Client: The target is a carbohydrate-binding domain-containing protein from Actinomycetes.

Target sequence: MVVVSAIDIFFDMTNPDRPAFAADLHVSADYGQIYIYSDAAVIEDDEDNLFLDALDDAVDSQRFVGTAGGLIDLMTPGQWNFETPMRVEVWAAEPSADTGNWSHEVDVDLDIPDGQLIFQASGGGTPIPVELPAGRYRARISGAGYTTLGHAGADGDDHYRLRLWPRANDTDPKLRRFWPGWENYS

Starting minibinder: SEHRFKSRLDNVADVEDLIERLRELVTAEARRLGLDPDNVLAYGTVDFSVYRGTQSADLDITIREKN

This is the structural model for those sequences.
């Protein structure tokens, strides 16, 4: 299949308090999950249960963002078959103070060795690739617009942001903001 | 006013390399235009491609003087 995705990646060198590169996407979620990964960094042949391991990590840690073998599993309060905005930002260094109204926020490591980052719904959805600068990143995943009842289809106000900056050291995942509605999900 | 130009960077190692080389391009173009490189705004679009593990960036850059 030929993927003709003309995702515009914008850069701005005007203000160092802004990301160096940014892209606004719409990505698919299903089964309350969005996978985020680079094929070049994930060892699929060696792991039968990589997706389940990432989900277990998300739930067991209570971060509701899990990681296994280079794969990130972002859990969503919306459960079934919906599209959601995802803003992707690449920064030269960890961004300073966040002024956004985010309800859910987690830091994890993410490698994109070949510059291709993929978003994919659980349940076999079509992968959405975005081409970014190659790198070994720290990722800050933020979510907002959540409801305590969840949603199906396009009814929710869920929206997400992924901030990436180069990392000097590998660091364990870190829960930054816990959405209280997650107490109903575990 | 605005000045637009295109450039291509081959063998981009990582994001830090890309940002450094982008700043060098902007500085060089500002100087070619007779502008102060420390007093310009630079923005645009980038299109990445990968061939055999080597990343390249095609850049469409706009430069203008700060107000």
């Amino acid at each position: 299949m030929v993927v003709v995705s003309a995702i515009d990646i914008f850069f701005d060198m005007t203000n160092p308090d802004r990301p160096a590169f940014a892209a606004d996407l719409h990505v698919s979620a299903d089964y309350g999950q969005i996978y985020i990964y680079s094929d070049a960094a994930v060892i699929e042949d060696d792991e039968d249960n990589l997706f389940l391991d990432a989900l277990d990590d998300a739930v067991d840690s209570q971060r509701f963002v899990g990681t296994a073998g280079g794969l990130i599993d972002l859990m969503t309060p919306g459960q079934w078959n919906f599209e959601t905005p995802m803003r992707v930002e690449v920064w030269a260094a960890e961004p300073s103070a966040d002024t956004g109204n985010w309800s859910h926020e987690v830091d994890v490591d993410l490698d994109i060795p070949d510059g291709q980052l993929i978003f994919q719904a659980s349940g076999g959805g079509t992968p959405i690739p975005v081409e970014l600068p190659a790198g070994r990143y720290r990722a800050r995943i933020s979510g907002a617009g959540y409801t305590t009842l969840g949603h199906a289809g396009a009814d929710g106000d869920d929206h997400y942001r992924l901030r990436l900056w180069p990392r000097a050291n590998d660091t364990d995942p870190k829960l930054r903001r816990f959405w209280p509605g997650w107490e109903n999900y575990s | 006013s605005e000045h637009r130009f295109k450039s291509r960077l081959d063998n981009v190692a990582d994001v830090e390399d890309l940002i450094e080389r982008l700043r060098e391009l902007v500085t060089a173009e500002a100087r070619r235009l007779g502008l102060d490189p420390d007093n310009v705004l630079a923005y645009g679009t980038v299109d990445f491609s990968v061939y055999r593990g080597t990343q390249s960036a095609d850049l469409d850059i706009t430069i203008r003087e700060k107000n």

Consultant: Every structure and binding effect discussed here is predicted by computation, not measured.

Client: What does Ala42→Val do in the binder's second strand?

Consultant: The calculation favors it, and it becomes the parent. Ala42 lies against the target's Met13 and shares a backbone hydrogen bond with it. Val42 makes both kinds of contact with the target's Phe11 instead, as the binder shifts. Valine's branched, nonpolar side chain suits strands and may stabilize this new alignment.

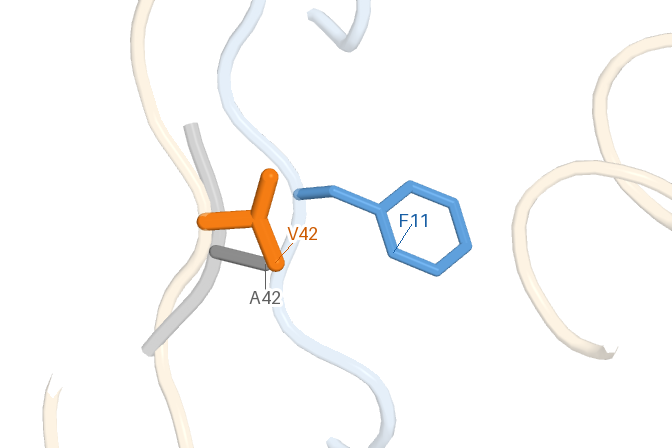
Ala42→Val near the target's Phe11, with the old binder laid onto the new pose; the old side chain is gray, the new orange and target residues blue. In every panel, a dashed line is a polar contact in that particular model; only those that persist from model to model count as bonds in the text.

Client: And Glu16→Thr, in the first helix?

Consultant: It ranks worse, so Glu16 stays. Glutamate rests against the target's Pro166, which the shorter threonine only grazes. Binder Val15 also loses its backbone hydrogen bond to the target's Ala134, suggesting that this end of the helix sits less well.

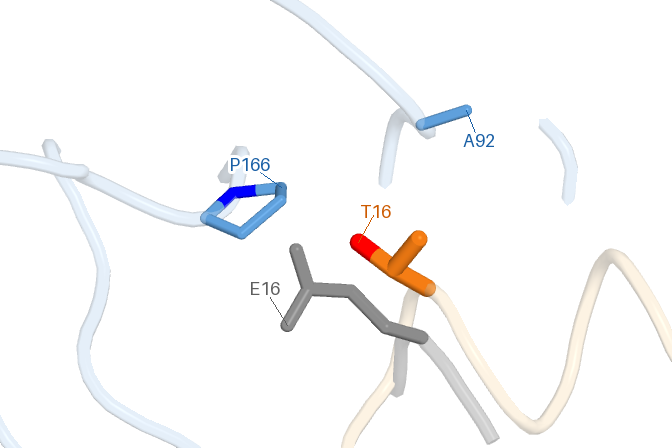
Glu16→Thr with the target's Ala92 and Pro166.

Client: How about Asp47→Ser, in the third strand?

Consultant: The predicted effect is positive, and Ser47 joins the parent. Aspartate only brushes the target's Ala6, and serine brushes Ser5 and Ala6, while binder Ile61 gains contact with the target's Ile9. Removing a negative charge near an acidic target may help, but the local contacts explain little.

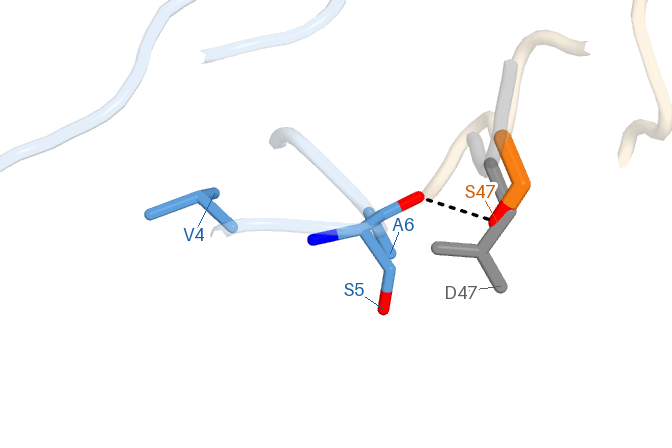
Asp47→Ser beside the target's Val4, Ser5 and Ala6.

Client: What about Val15→Ile together with Glu16→Leu?

Consultant: The pair is far inferior by the score and is dropped. In the helix, Ile15 keeps valine's contacts with the target's Pro133, Tyr137 and Pro166 and adds Phe21 and Val90, but loses the backbone bond to Ala134. Leu16 still meets Pro166, while binder Leu18 leaves Pro133. This step cannot separate the two mutations.

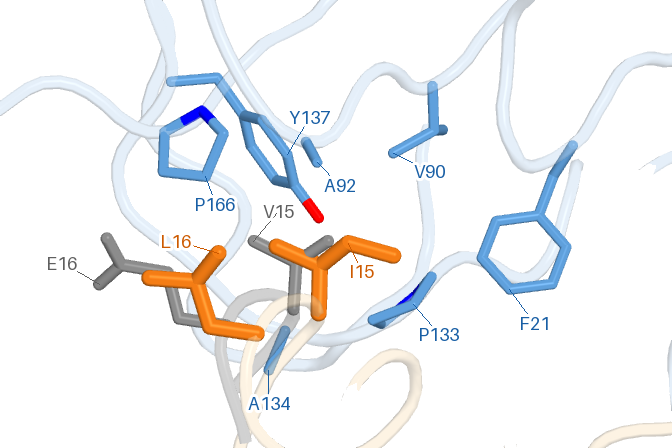
Val15→Ile and Glu16→Leu among the target's Phe21, Val90, Pro133, Ala134, Tyr137 and Pro166.

Client: And Gln55→Tyr with Ile61→Val, both in the fourth strand?

Consultant: They rank much worse, with no reliable pose, and neither is kept. In the parent, Gln55 hydrogen-bonds to the backbone of the target's Leu132 and Ala134, and Ile61 touches its Ile9. Tyrosine cannot reproduce an amide's bonding pattern and valine has less reach, so either could be responsible.

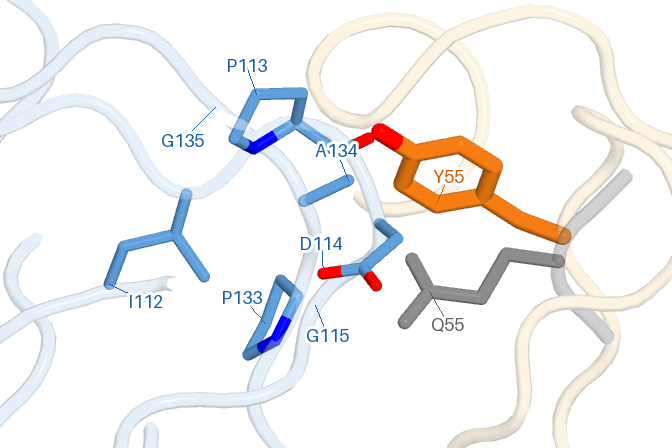
Gln55→Tyr laid onto the parent's pose, near the target's Asp114, Gly115, Pro133 and Ala134.

Client: What happens with Val15→Ile plus Val50→Asn?

Consultant: This pair is superior by the score, and both enter the parent. Ile15 again extends to the target's Phe21 and Val90, now keeping the bond to Ala134. In the third strand, Val50 hardly reaches the target's Asp114, whereas Asn50 hydrogen-bonds to its backbone. Fuller nonpolar packing and the new polar bond could each contribute. The result also casts suspicion on Leu16 in the earlier pair.

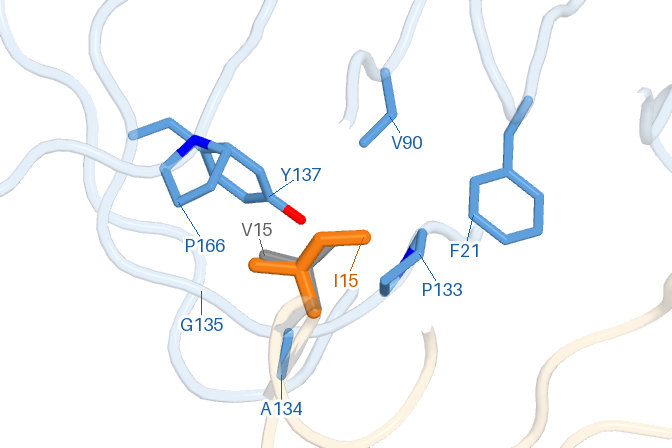
Val15→Ile with the target's Phe21, Val90, Pro133, Ala134, Tyr137 and Pro166.

Client: How does Val46→Tyr fare?

Consultant: It is strongly disfavored by the calculation, which finds no dependable pose. Val46, in the third strand, pairs its backbone with the target's Ile7 and nestles against Ile7 and Phe21. A large ring probably does not fit there, and the valine stays.

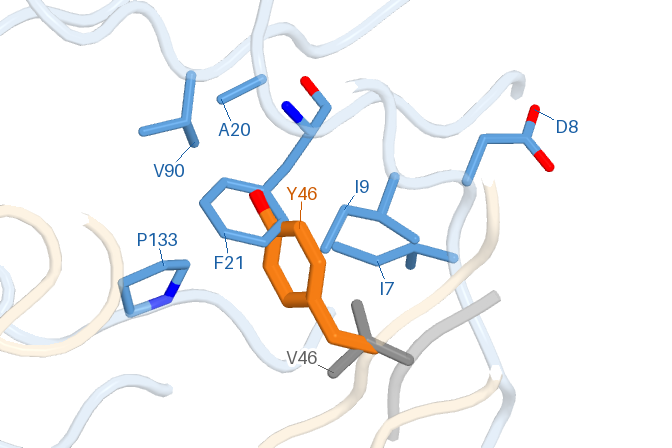
Val46→Tyr laid onto the parent's pose, near the target's Ile7, Ile9 and Phe21.

Client: And Ile19→Ala with Lys66→Leu?

Consultant: The predicted effect is strongly negative, with no convincing pose, so both are discarded. The parent's helix sets Ile19 against the target's Phe11 and Ala92. Lys66, in a loop, forms a salt bridge with the target's Asp12 and a hydrogen bond with Thr14. Alanine lacks the bulk for the first role, and leucine the charge and polarity for the second.

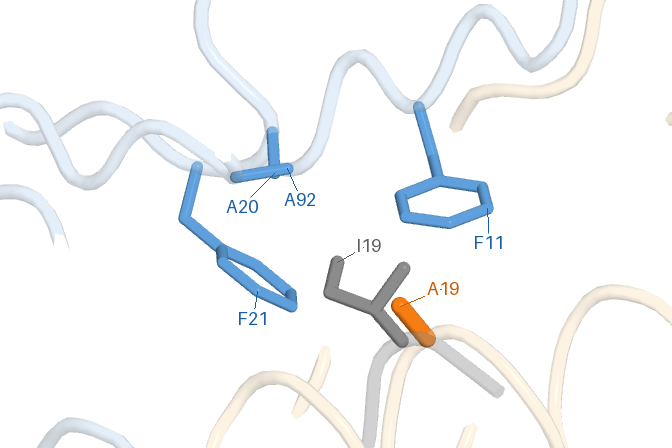
Ile19→Ala, from the paired mutation, with the target's Phe11, Ala20, Phe21 and Ala92.

Client: What about Ile19→Ala alone?

Consultant: It too ranks far worse, so Ile19 remains. Alanine gives up the target's Phe11 and Ala92 and merely skims Met13. The binder shifts, with Val42 moving to Met13 and Ile15 losing the target's Ala134 and Tyr137. Isoleucine's bulk seems to hold the helix in place. This mutation is costly enough by itself that Lys66's importance remains unclear.

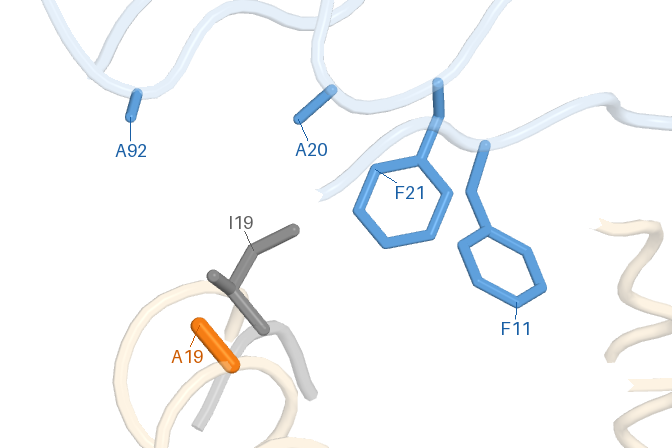
Ile19→Ala alone, with the target's Phe11, Ala20, Phe21 and Ala92.

Client: What does Tyr43→Phe do in the second strand?

Consultant: The predicted effect is about neutral, and the parent keeps tyrosine. Either ring makes only glancing contact with the target's Ile9 and Phe10, so the hydroxyl appears to contribute little.

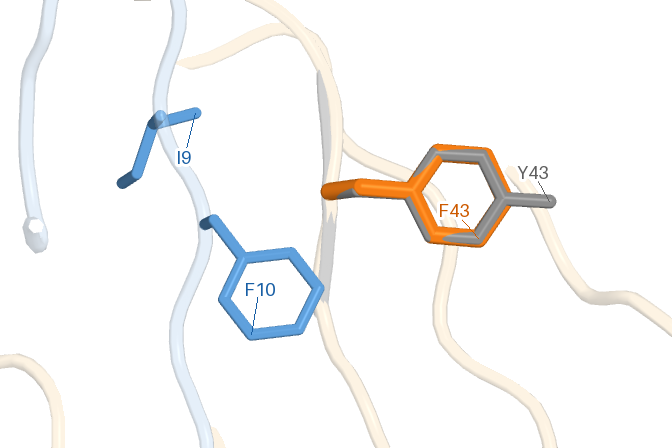
Tyr43→Phe beside the target's Ile9 and Phe10.

Client: And Leu41→Met, in the same strand?

Consultant: It ranks about level with the parent and is not adopted. Leucine lies against the target's Phe10 and Asp12. Methionine keeps Phe10, while binder Lys66 gains packing against Asp12. A flexible, nonpolar side chain of similar size apparently serves equally well.

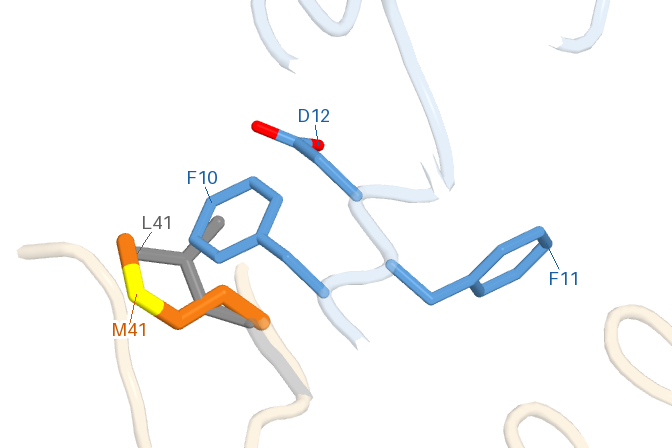
Leu41→Met with the target's Phe10, Phe11 and Asp12.

Client: How about Val42→Glu?

Consultant: It is much inferior by the score, and Val42 stays. Glutamate trades both the backbone bond and the packing with the target's Phe11 for Met13, the partner alanine had at the start. Binder Ile19 also loses Phe11 as the pose shifts. A charged side chain likely suits that aromatic surface poorly.

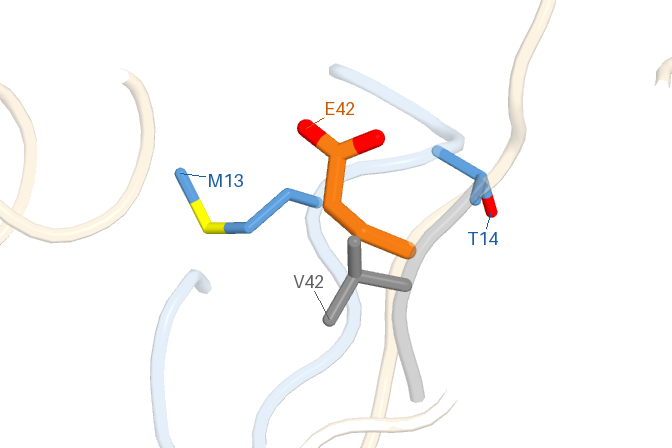
Val42→Glu near the target's Met13 and Thr14, with the old binder laid onto the new pose.

Client: And Gln55→Ile?

Consultant: The calculation heavily disfavors it, leaving Gln55 in place. Glutamine lies against the target's Pro133 and bonds to the backbone of Leu132 and Ala134. Isoleucine's side chain cannot hydrogen-bond and only grazes the target's Asp114, Gly115 and Leu132. That loop's backbone seems to need a well-placed polar partner, which also fits the tyrosine result.

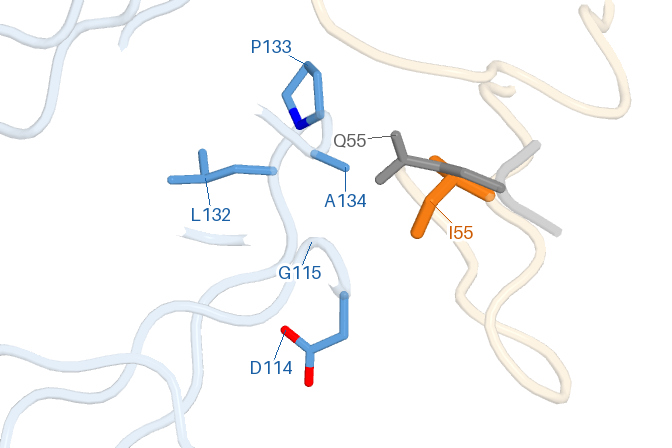
Gln55→Ile with the target's Asp114, Gly115, Leu132, Pro133 and Ala134.

Client: What comes of Val26→Glu with Leu59→Phe?

Consultant: The pair ranks far worse, yields no trustworthy pose and is set aside. In the parent, the helix's Val26 covers the target's Phe11 and Met13, while Leu59, in the fourth strand, scarcely reaches its Ile9. Glutamate may bring charge into a nonpolar patch, or phenylalanine may crowd the binder's core; neither is tested alone.

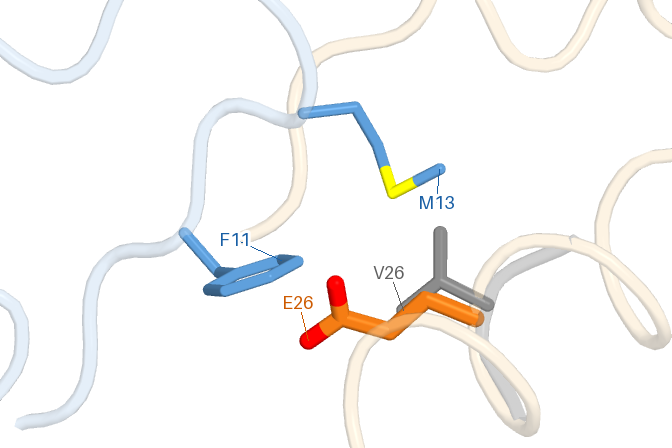
Val26→Glu laid onto the parent's pose, near the target's Phe11 and Met13.

Client: What about Leu41→Phe?

Consultant: Its predicted effect is sharply negative, so it is not kept. Phe41 sits against the target's Thr14 instead of Phe10 and Asp12. The binder shifts, sending Val42 to the target's Met13 and breaking Ile15's bond to Ala134. Since methionine is tolerated, the ring's rigid bulk may be the problem.

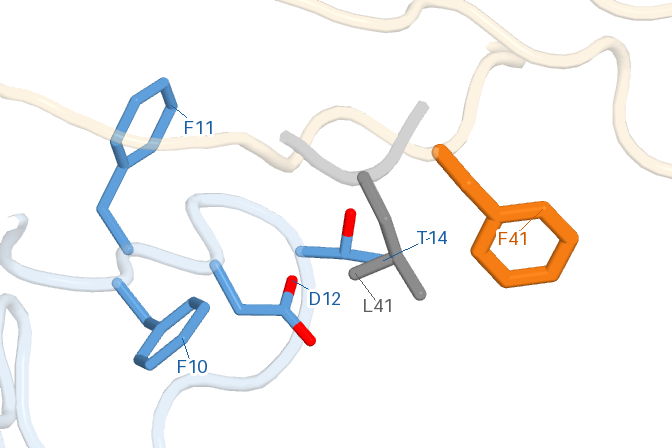
Leu41→Phe with the target's Phe10, Phe11, Asp12 and Thr14.

Client: And Leu41→Lys?

Consultant: It is also far inferior by the score, and Leu41 stays. Lysine likewise moves to the target's Thr14, with a similar shift and no salt bridge to Asp12. It is flexible like methionine, so its charge is the likelier obstacle beside the target's Phe10.

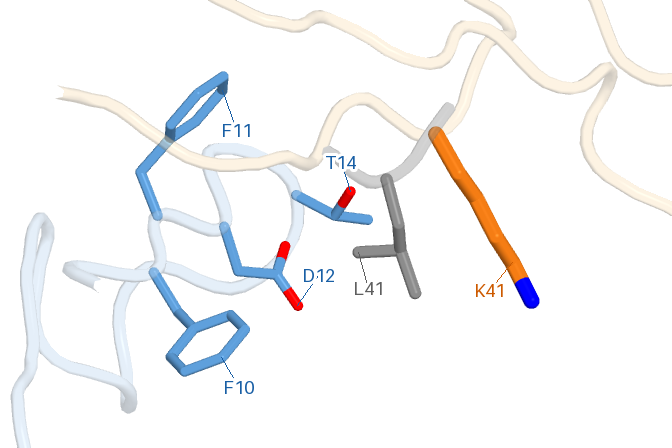
Leu41→Lys with the target's Phe10, Phe11, Asp12 and Thr14.

Client: What does Glu16→Arg do?

Consultant: It ranks much worse, with no credible pose, and Glu16 is retained. Glutamate's contact with the target's Pro166 does not explain such a loss. Arginine is long enough to reach, and the leucine variant keeps that contact yet fares badly, so the acidic group may matter in a way the contacts do not reveal.

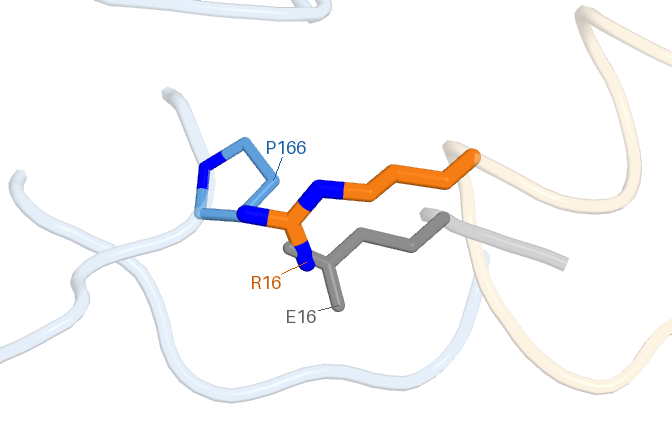
Glu16→Arg beside the target's Pro166.

Client: Which design is best overall?

Consultant: The parent carrying Val15→Ile, Ala42→Val, Asp47→Ser and Val50→Asn. It ranks far better than the start, and its interface is predicted with confidence.

Its sequence is: SEHRFKSRLDNVADIEDLIERLRELVTAEARRLGLDPDNVLVYGTVSFSNYRGTQSADLDITIREKN

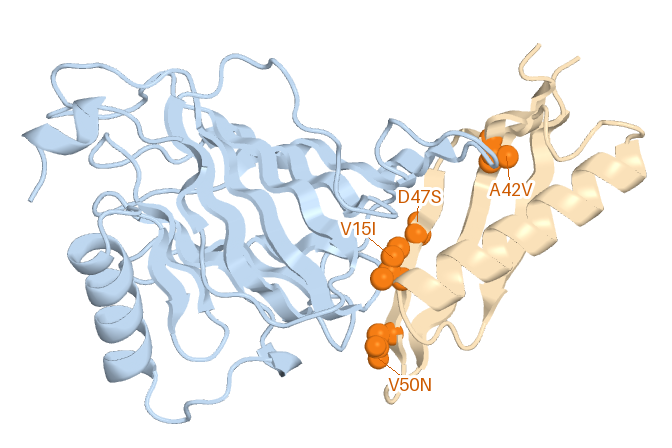
The final complex, with the target pale blue, the binder pale orange and side chains that differ from the start as orange spheres.

Client: So what does this target want from a binder?

Consultant: The predictions favor backbone pairing of binder Val42, Gly44 and Val46 with the target's Phe11, Ile9 and Ile7, with compact nonpolar side chains at 42 and 46 and leucine or methionine at 41. Alongside, binder Ile15, Leu18, Ile19, Leu22, Val26 and Phe48 cover a nonpolar surface running from the target's Phe11 across Phe21 to Pro133.

At the edges, they favor Gln55 bonding to the target's loop backbone, Glu16 beside its Pro166 and serine over aspartate at 47. Asn50 and Ile15 are supported only as a pair, and Lys66's salt bridge is never tested alone. Position 43 accepts tyrosine or phenylalanine.

They argue against aromatic rings at 41 or 46, lysine at 41, glutamate at 42, shrinking Ile19, and replacing Glu16 or Gln55. Several of these mutations move Val42 from the target's Phe11 back to Met13, so the predictions favor side chains that preserve the strand's alignment with Phe11.